# Side-chain changes in a minibinder for a class II aldolase/adducin family protein

The target was a class II aldolase/adducin family protein from Alicyclobacillaceae.

Target sequence: MHAAVYRERASVGSVIHTHAPHATVFAVAHQPIPIVYEPLVRFGVTETIPVVPWAPRGSDASVNGIIDIVKGHPGVSAVLLANHGVLMFSRSPVEAVQLLATLDEAAELILNARLIGGEKPLPNEAFGQIEQRMREFAGAEK

Starting binder: MRYSARVFDDDGLRILEVRASDGPRSAELDWLLAPDDDLEEMLVVVRRAARRAVDASLSDFRRNR

Predicted complex (target, then binder):
């Protein structure tokens, strides 16, 4: 896990890496994970999870690939490491674990949905509506 | 379950890294330390979170075996 993510994104306080099995299927398949599962959106995950091209672990190419994707996707909460696993960014270790579990659940649901016709996108307006609802809950205690 | 932890500097950033493993299940979890963070307190938090990551990653074994 490289410090370069922390330097690139000041909002990141914690990074988790694991081989979460369903999300890693997408990494092996070189397919982004679309955001179609509302619980992810409630955590603030609204951008498709991109795939970073494979490079040897610890190489400059690996680090540069991660940073290039993070720069190109300012709101992204995770990246798939091609043929390897998942890298999740968050504010704290507790949040990182919660987001990871939710992301892997979403990946499992997508894989299963593809067996019965494929996942359907959330309506375009859903992300804003969910975000607004979550702000109302957080702000109710002014 | 086995834990390993280290603190290292990378170009001015102090990072607490915790790895948790239970047989073939594992997770690596980093936390960017602030200058005034209490390391023992942060370690408790990160170890607890890393344990939860291993527990939640039951199927990780399919990839790591």
């Amino acid at each position: 896990m490289h410090a370069a993510v922390y330097r690139e994104r000041a909002s990141v306080g914690s990074v988790i890496h694991t081989h979460a099995p369903h999300a890693t299927v997408f990494a092996v398949a070189h397919q982004p994970i679309p955001i179609v599962y509302e619980p992810l959106v409630r955590f603030g995950v609204t951008e498709t999870i991109p795939v970073v091209p494979w490079a040897p672990r610890g190489s400059d190419a690996s680090v540069n690939g991660i940073i290039d994707i993070v720069k190109g996707h300012p709101g992204v909460s995770a990246v798939l490491l091609a043929n390897h696993g998942v890298l999740m960014f968050s504010r704290s270790p507790v949040e990182a674990v919660q987001l990871l579990a939710t992301l892997d659940e979403a990946a499992e649901l997508i894989l299963n949905a593809r067996l019965i016709g494929g996942e359907k996108p959330l309506p375009n307006e859903a992300f804003g509506q969910i975000e607004q609802r979550m702000r109302e809950f957080a702000g109710a205690e002014k | 379950m086995r834990y390993s932890a280290r603190v290292f500097d990378d170009d001015g950033l102090r990072i607490l890294e915790v790895r948790a493993s239970d047989g073939p299940r594992s997770a690596e979890l980093d936390w960017l330390l602030a200058p005034d963070d209490d390391l023992e307190e942060m370690l408790v938090v990160v170890r607890r979170a890393a344990r939860r990551a291993v527990d939640a990653s039951l199927s990780d074994f399919r990839r790591n075996r």

Every structure and outcome here was computed, and none rests on a binding measurement.

## Step 1: Ala56Val

With Ala56Val, the binder was predicted to hold the target much as before. In the binder's helix, alanine had made no steady contact, whereas valine reached the target's Leu100, Ala101 and Asp104. Binder Arg52 also met target Val97, and binder Ser57 hydrogen-bonded to target Thr18. These additions brought no evident benefit, so the starting design remained the template, the best design so far.

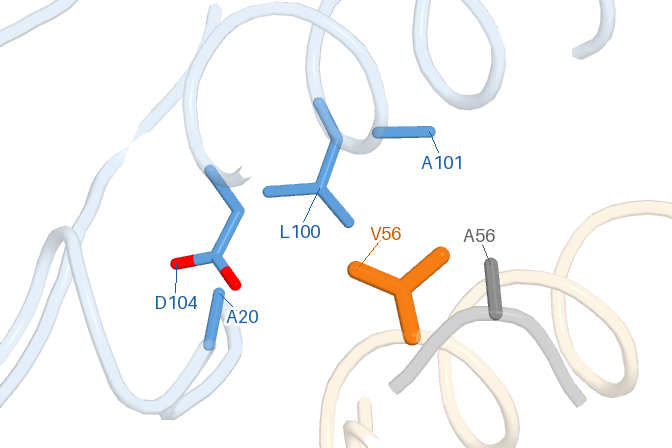
Ala56Val near target Leu100, Ala101 and Asp104, with the old side chain gray, the new one orange and target residues blue. These views use one predicted model apiece and draw its polar contacts as dashes; the text counts only contacts that most of the models share.

## Step 2: Asn64Leu

The Asn64Leu variant was expected to bind about as well as the template. Neither residue, in the loop ending the binder, made steady contact with the target. Leucine presumably had no surface to bury itself against, and it was not kept.

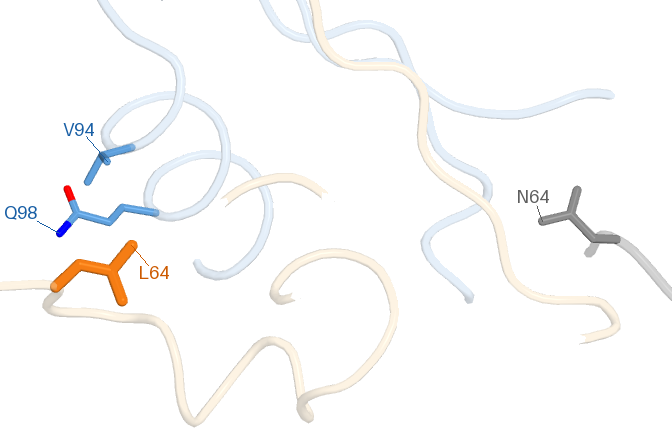
Asn64Leu with target Val94 and Gln98, the old binder overlaid on the new pose.

## Step 3: Glu28Leu, Asp30Met and Ala49Tyr

Relative to the template, these changes made the predicted interaction far weaker. Binder Glu28 and Asp30 had formed backbone hydrogen bonds with target His17 and Val15, pairing the binder's third strand with a target strand. Asp30 had also rested on target Tyr6, and binder Ala49 on target Pro93. The variant could not be placed reliably, leaving the responsible change unknown, and was dropped.

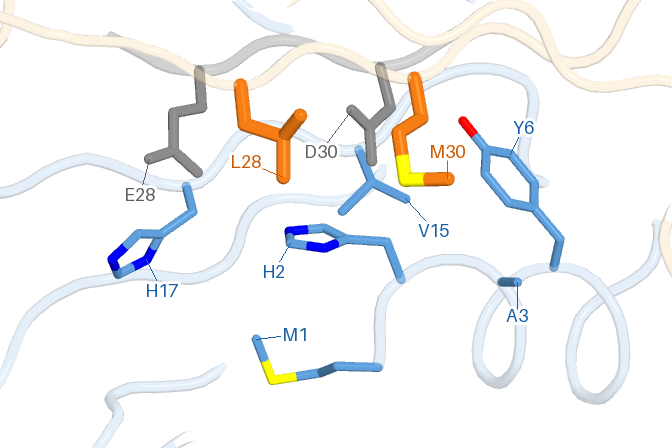
Asp30Met and Glu28Leu with target Tyr6, Val15 and His17.

## Step 4: Leu13Arg

Leu13Arg seemed inconsequential for predicted binding. Leucine, in the binder's second strand, had lain against target Ala3 and Arg7. Arginine lay against Tyr6 and Arg7 and hydrogen-bonded to the Tyr6 backbone, while binder Asp10 lost its backbone hydrogen bond to Arg7. Gain and loss may have cancelled, and leucine stayed.

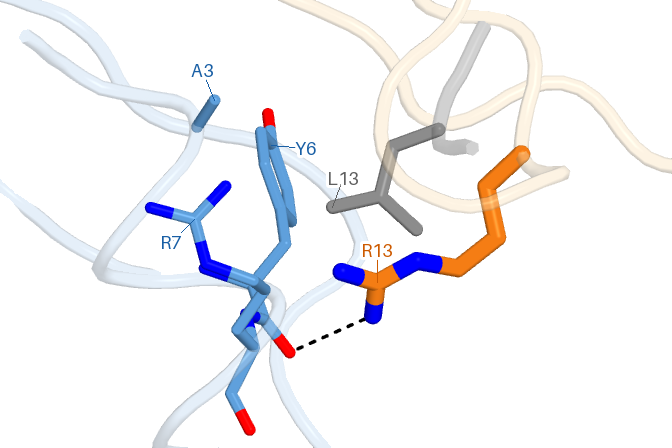
Leu13Arg with target Ala3, Tyr6 and Arg7.

## Step 5: Leu32Gly

According to the prediction, Leu32Gly made the binder worse at holding the target. Leucine had covered target Tyr6 while pairing its backbone with target Gly13. Glycine offers no side chain to an aromatic ring and loosens a strand, either of which could explain why the variant's position became uncertain. Leucine was retained.

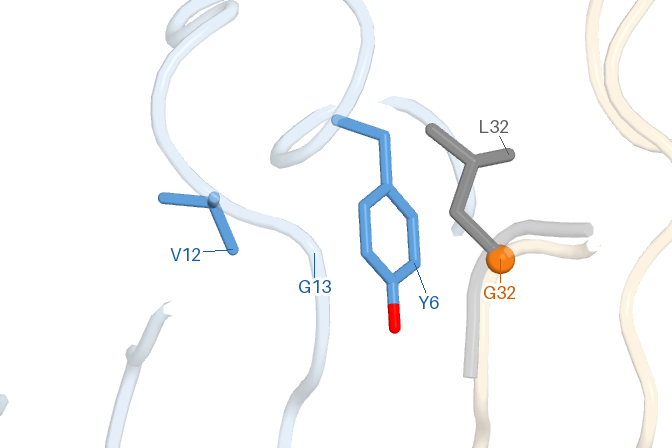
Leu32Gly with target Tyr6, Val12 and Gly13, the variant overlaid on the earlier pose.

## Step 6: Ala27Val, Leu29Tyr and Asp30Ile

These changes undermined the modelled interaction. All lay in the binder's pairing strand, where Ala27 had grazed target His17 and Thr18, Leu29 had nestled against Ile16 and Pro93, and Asp30 had bonded to Ser14 and Val15. Tyrosine may have been too bulky for the leucine's site, but no dependable pose emerged to test that idea. The template stood.

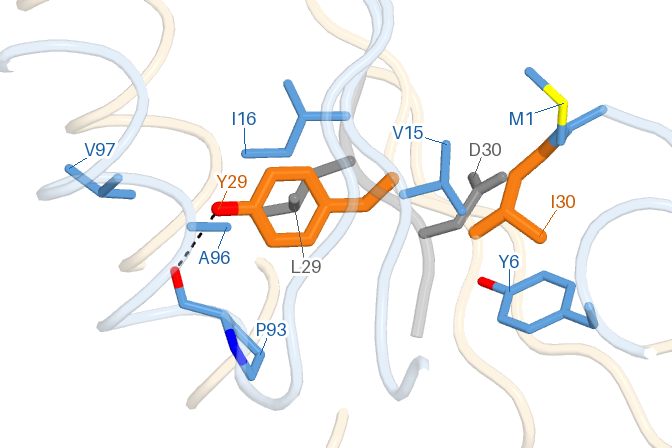
Asp30Ile and Leu29Tyr with target Tyr6, Val15, Ile16 and Pro93.

## Step 7: Ala27Val, Glu28Asp and Leu29Lys

With this set, the binder was expected to bind far less avidly, and it found no convincing position on the target. Lysine brought a charge where leucine had met the target's nonpolar Ile16 and Pro93, and aspartate favors strands less than glutamate does. Both were plausible costs, inseparable from each other or from Ala27Val. Nothing was carried forward.

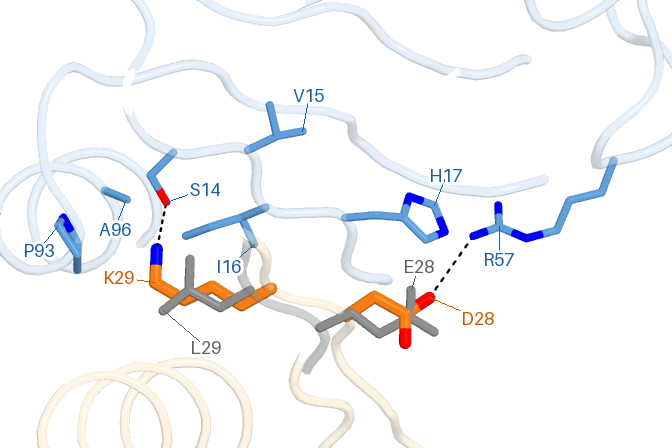
Leu29Lys and Glu28Asp with target Ile16, His17, Arg57 and Pro93.

## Step 8: Trp31Tyr

The Trp31Tyr variant bound the target better in the prediction. Both rings, projecting from the binder's pairing strand, rested against target Pro93, a common arrangement between aromatic residues and proline. The smaller tyrosine may have fitted more comfortably, but the contacts did not explain the gain; binder Leu13 even lost touch with target Ala3. This variant became the template.

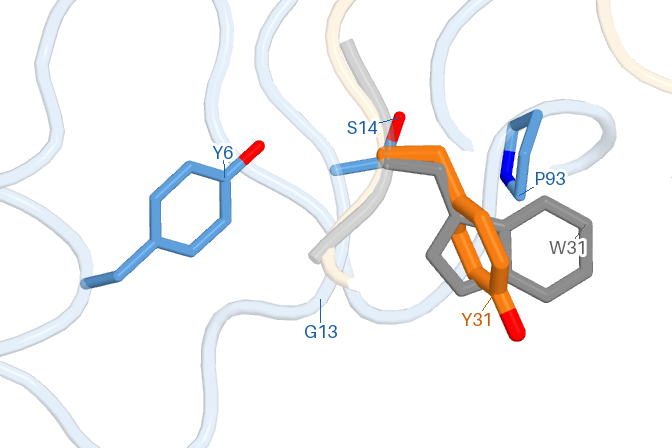
Trp31Tyr with target Tyr6, Gly13, Ser14 and Pro93.

## Step 9: Glu17Pro, Tyr31Phe and Leu32Ile

Against the new template, these changes greatly weakened predicted binding and left the pose unresolved. Binder Glu17 had only brushed target Met1, but proline lacks the amide hydrogen used in strand pairing and may have disturbed the binder's own sheet. The subtler changes altered the residues facing target Pro93 and Tyr6, and could also have contributed. All were discarded.

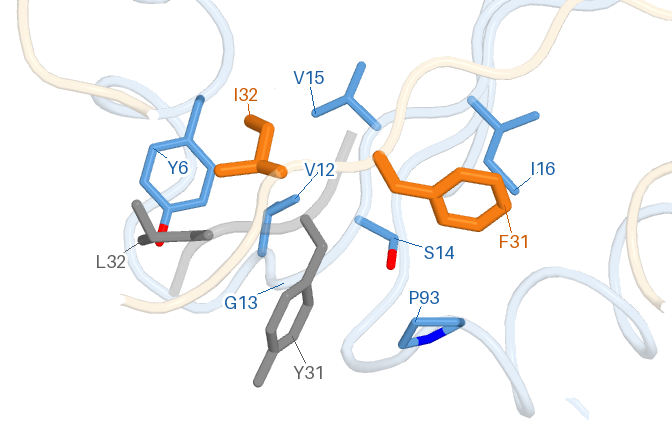
Leu32Ile and Tyr31Phe with target Tyr6, Gly13 and Pro93.

## Step 10: Ile15Val, Glu28Pro and Phe61Trp

This combination appeared highly unfavorable to modelled binding. The binder shifted to a different pose, in which Val15 lacked isoleucine's contacts with target Ala3 and Tyr6, and Trp61 merely skimmed target His19. Pro28 lay loosely beside target Thr18, without the backbone bond to His17. Broken strand pairing was a likely cause, though not an isolated one. The template was unchanged.

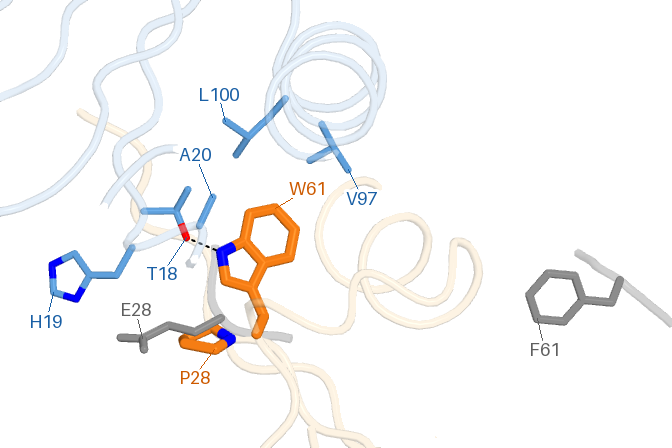
Glu28Pro and Phe61Trp with target Thr18, His19 and Ala20, the old binder overlaid on the new pose.

## Step 11: Ala49Glu

According to the prediction, Ala49Glu improved the binder's hold on the target. From the binder's helix, alanine had touched only target Pro93, while glutamate extended to Val94 as well. Its methylene groups probably covered more of this nonpolar patch while its charged tip could stay in water. Glu49 joined Tyr31 in the template.

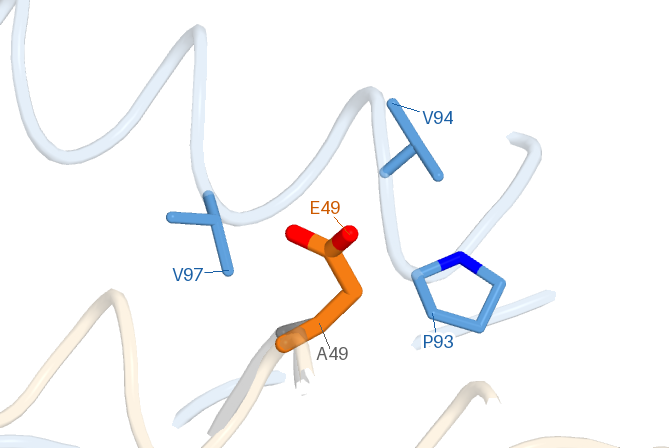
Ala49Glu with target Pro93, Val94 and Val97.

## Step 12: Asp10Gln, Glu28Trp and Val46Ile

Owing to these changes, the computed interaction was severely undermined. Binder Gln10 still touched target Ala3 but lost aspartate's salt bridge and backbone hydrogen bond to Arg7. Trp28 kept the pairing with target His17 and leaned on that residue, but gave up the salt bridge to target Arg57 that Glu28 made in this template. Ile46 met target Pro93 as valine had. The lost charge pairs offered the likeliest explanation, and the set was rejected.

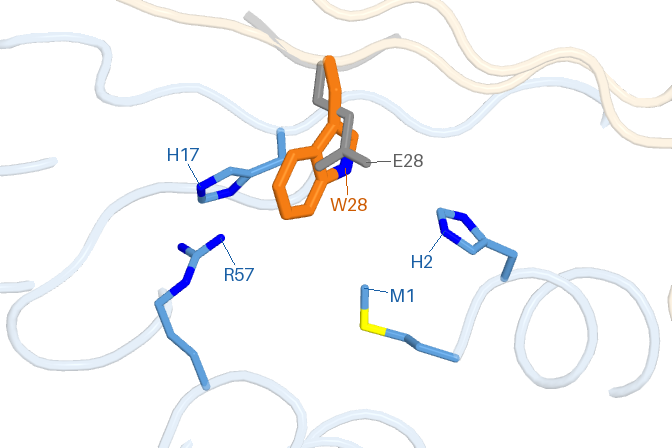
Glu28Trp with target His2, His17 and Arg57.

## Step 13: Asp11His, Leu29Val and Val46Ala

With these changes, the binder was predicted to bind much less avidly, with no trustworthy pose. Asp11, in a binder loop, had been only marginally in contact with target Arg7. Binder Leu29 and Val46 had both pressed on target Pro93, so shortening them together may have left that patch underfilled. None of the changes was kept.

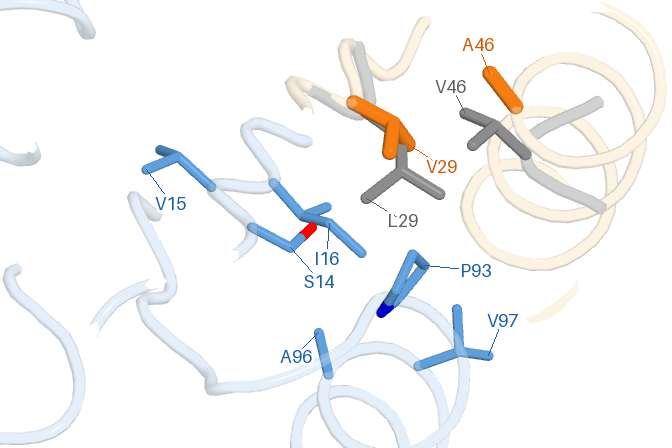
Leu29Val and Val46Ala with target Ile16, Pro93 and Val97.

## Step 14: Arg52Asn

For Arg52Asn, predicted binding came out about the same. Both side chains, on the binder's helix, made only glancing contact with target Val97, suggesting that neither length nor positive charge mattered much here. The template kept arginine.

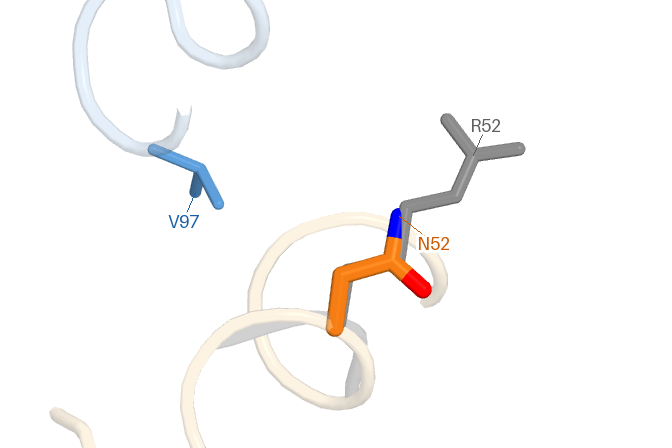
Arg52Asn with target Val97.

## Step 15: Arg25Glu, Glu28Leu and Tyr31Asp

Relative to the template, this trio made the modelled interaction far weaker and the binder's placement doubtful. Binder Arg25 had been peripheral, near target His19 and Pro21. Leucine at 28 could not form a salt bridge with target Arg57, and aspartate at 31 put a small charged group where a ring had covered target Pro93. Either might have been costly, and the variant was set aside.

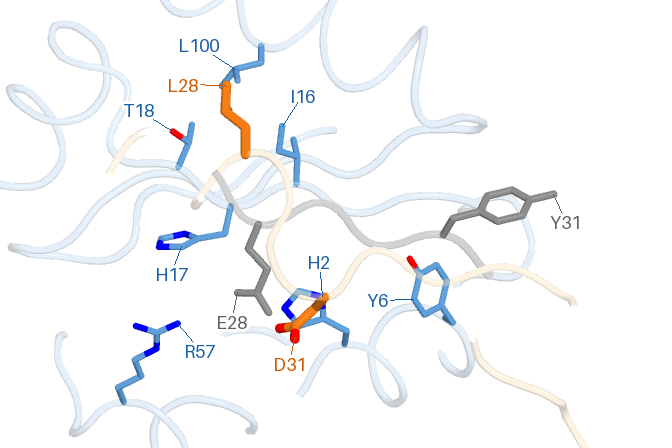
Glu28Leu and Tyr31Asp with target Tyr6, His17 and Arg57, the variant overlaid on the earlier pose.

## Step 16: Gly12Asn, Ile15Phe and Ala27Glu

These changes seemed very unfavorable to predicted binding, and no reliable complex formed in the model. Binder Gly12 had made no steady contact and Ala27 only slight ones, but Ile15 had fitted against target Ala3 and Tyr6. Phenylalanine may have crowded that site, although the other changes could equally have disturbed the binder's loop or strand. The template remained.

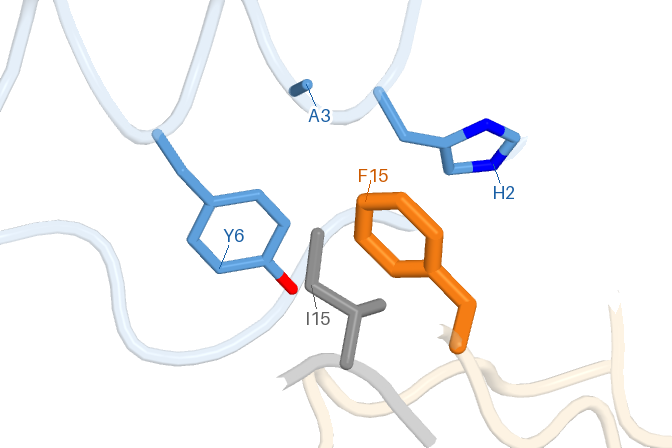
Ile15Phe with target His2, Ala3 and Tyr6.

## Step 17: Asp11Tyr, Ile15Leu and Val46Tyr

The prediction made this variant far worse at holding the target and gave it no settled pose. Tyrosines replaced the binder's acidic residue near target Arg7 and its compact valine against Pro93, while leucine reshaped the side chain facing Ala3 and Tyr6. Excess bulk at 46 was one possible cause among several. The changes were dropped.

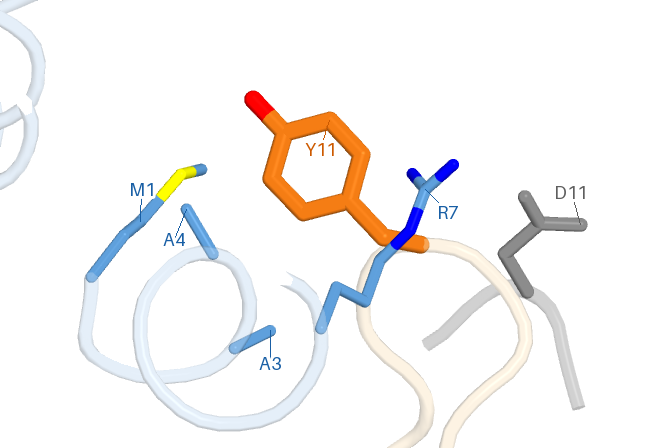
Asp11Tyr with target Ala3, Ala4 and Arg7.

## Step 18: Tyr31Trp, Ala53Leu and Arg63Thr

These changes sharply undermined the predicted interaction. Binder Trp31 spread from target Pro93 to Gly13, Ser14, Arg91 and Ser92, and Leu53 reached beyond Val97 to Ile16 and Leu100. Position 63 stayed clear of the target. Binder Phe61 gained target Pro21, but Val46 lost Pro93. The larger side chains may have displaced the helix despite touching more residues, and tryptophan had already compared poorly with tyrosine in step 8. The template was retained.

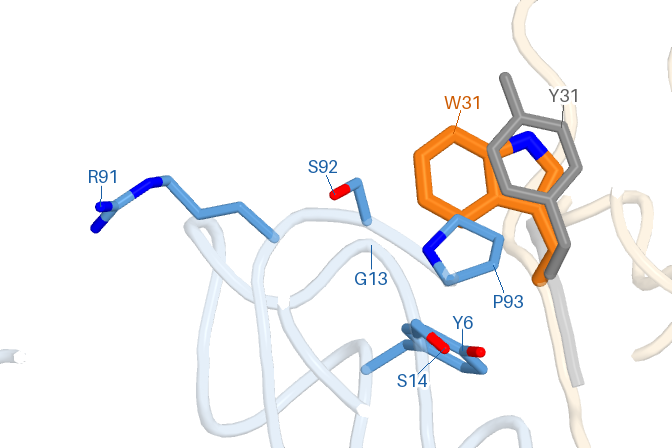
Tyr31Trp with target Gly13, Ser14, Arg91, Ser92 and Pro93.

## Step 19: Glu40Ala, Ser57Val and Phe61Trp

With these changes, the binder was expected to bind more avidly. Ser57, in the binder's helix, had hovered near target Thr18, Ala20 and Pro21; valine settled against Ala20, Ala101 and Asp104. Binder Phe61 had lacked a steady partner, whereas tryptophan lay on target Pro21. Position 40 made no steady contact either way. Added nonpolar packing probably secured this end of the helix, though no change could be credited alone. All were kept.

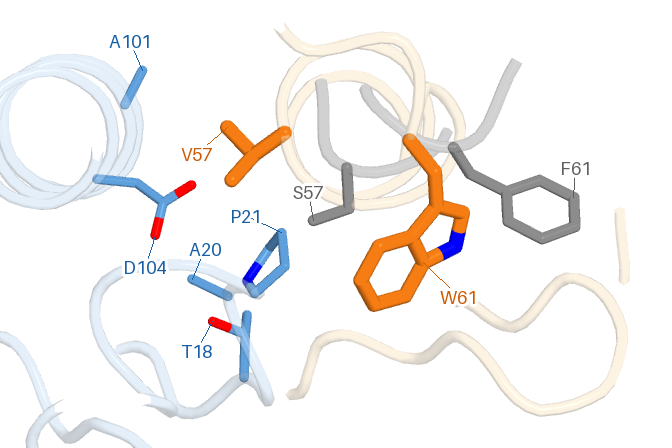
Ser57Val and Phe61Trp with target Ala20, Pro21, Ala101 and Asp104.

## The resulting design

Step 19 gave the best design, carrying Trp31Tyr, Glu40Ala, Ala49Glu, Ser57Val and Phe61Trp. Its interface was modelled with confidence, and its predicted binding was far better than that of the start.

Final binder: MRYSARVFDDDGLRILEVRASDGPRSAELDYLLAPDDDLAEMLVVVRREARRAVDAVLSDWRRNR

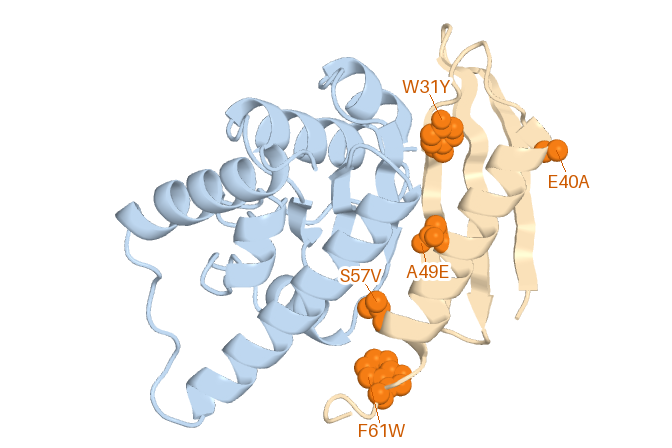
The final complex, with the target pale blue, the binder pale orange and side chains differing from the start as orange spheres.

## What the predictions favored

The predictions favored a binder strand, residues 28 to 32, paired with the backbone of target Gly13, Val15 and His17. Around target Pro93, they favored aliphatic Leu29 and Val46, tyrosine over tryptophan at 31, and a Glu49 long enough to reach target Val94. Target Tyr6 was covered by the binder's nonpolar Ile15 and Leu32, together with Asp30.

Acidic Asp10 complemented target Arg7. The salt bridge from Glu28 to target Arg57 was less dependable and was absent from the final model, where binder Arg19 lay near that like charge. Along the helix, the favored design kept a small Ala53 against target Val97 and placed Val57 against Ala20 and Ala101, with Trp61 just beyond on Pro21.

The predictions argued against glycine at 32. Less certainly, because these changes came in groups, they disfavored proline in the strands, charge at 29 or 31, loss of the acids at 10 and 28, and resizing or reshaping residues 15, 29, 46 and 53. Extra contacts helped only in some places: valine at 56 added them without a predicted gain.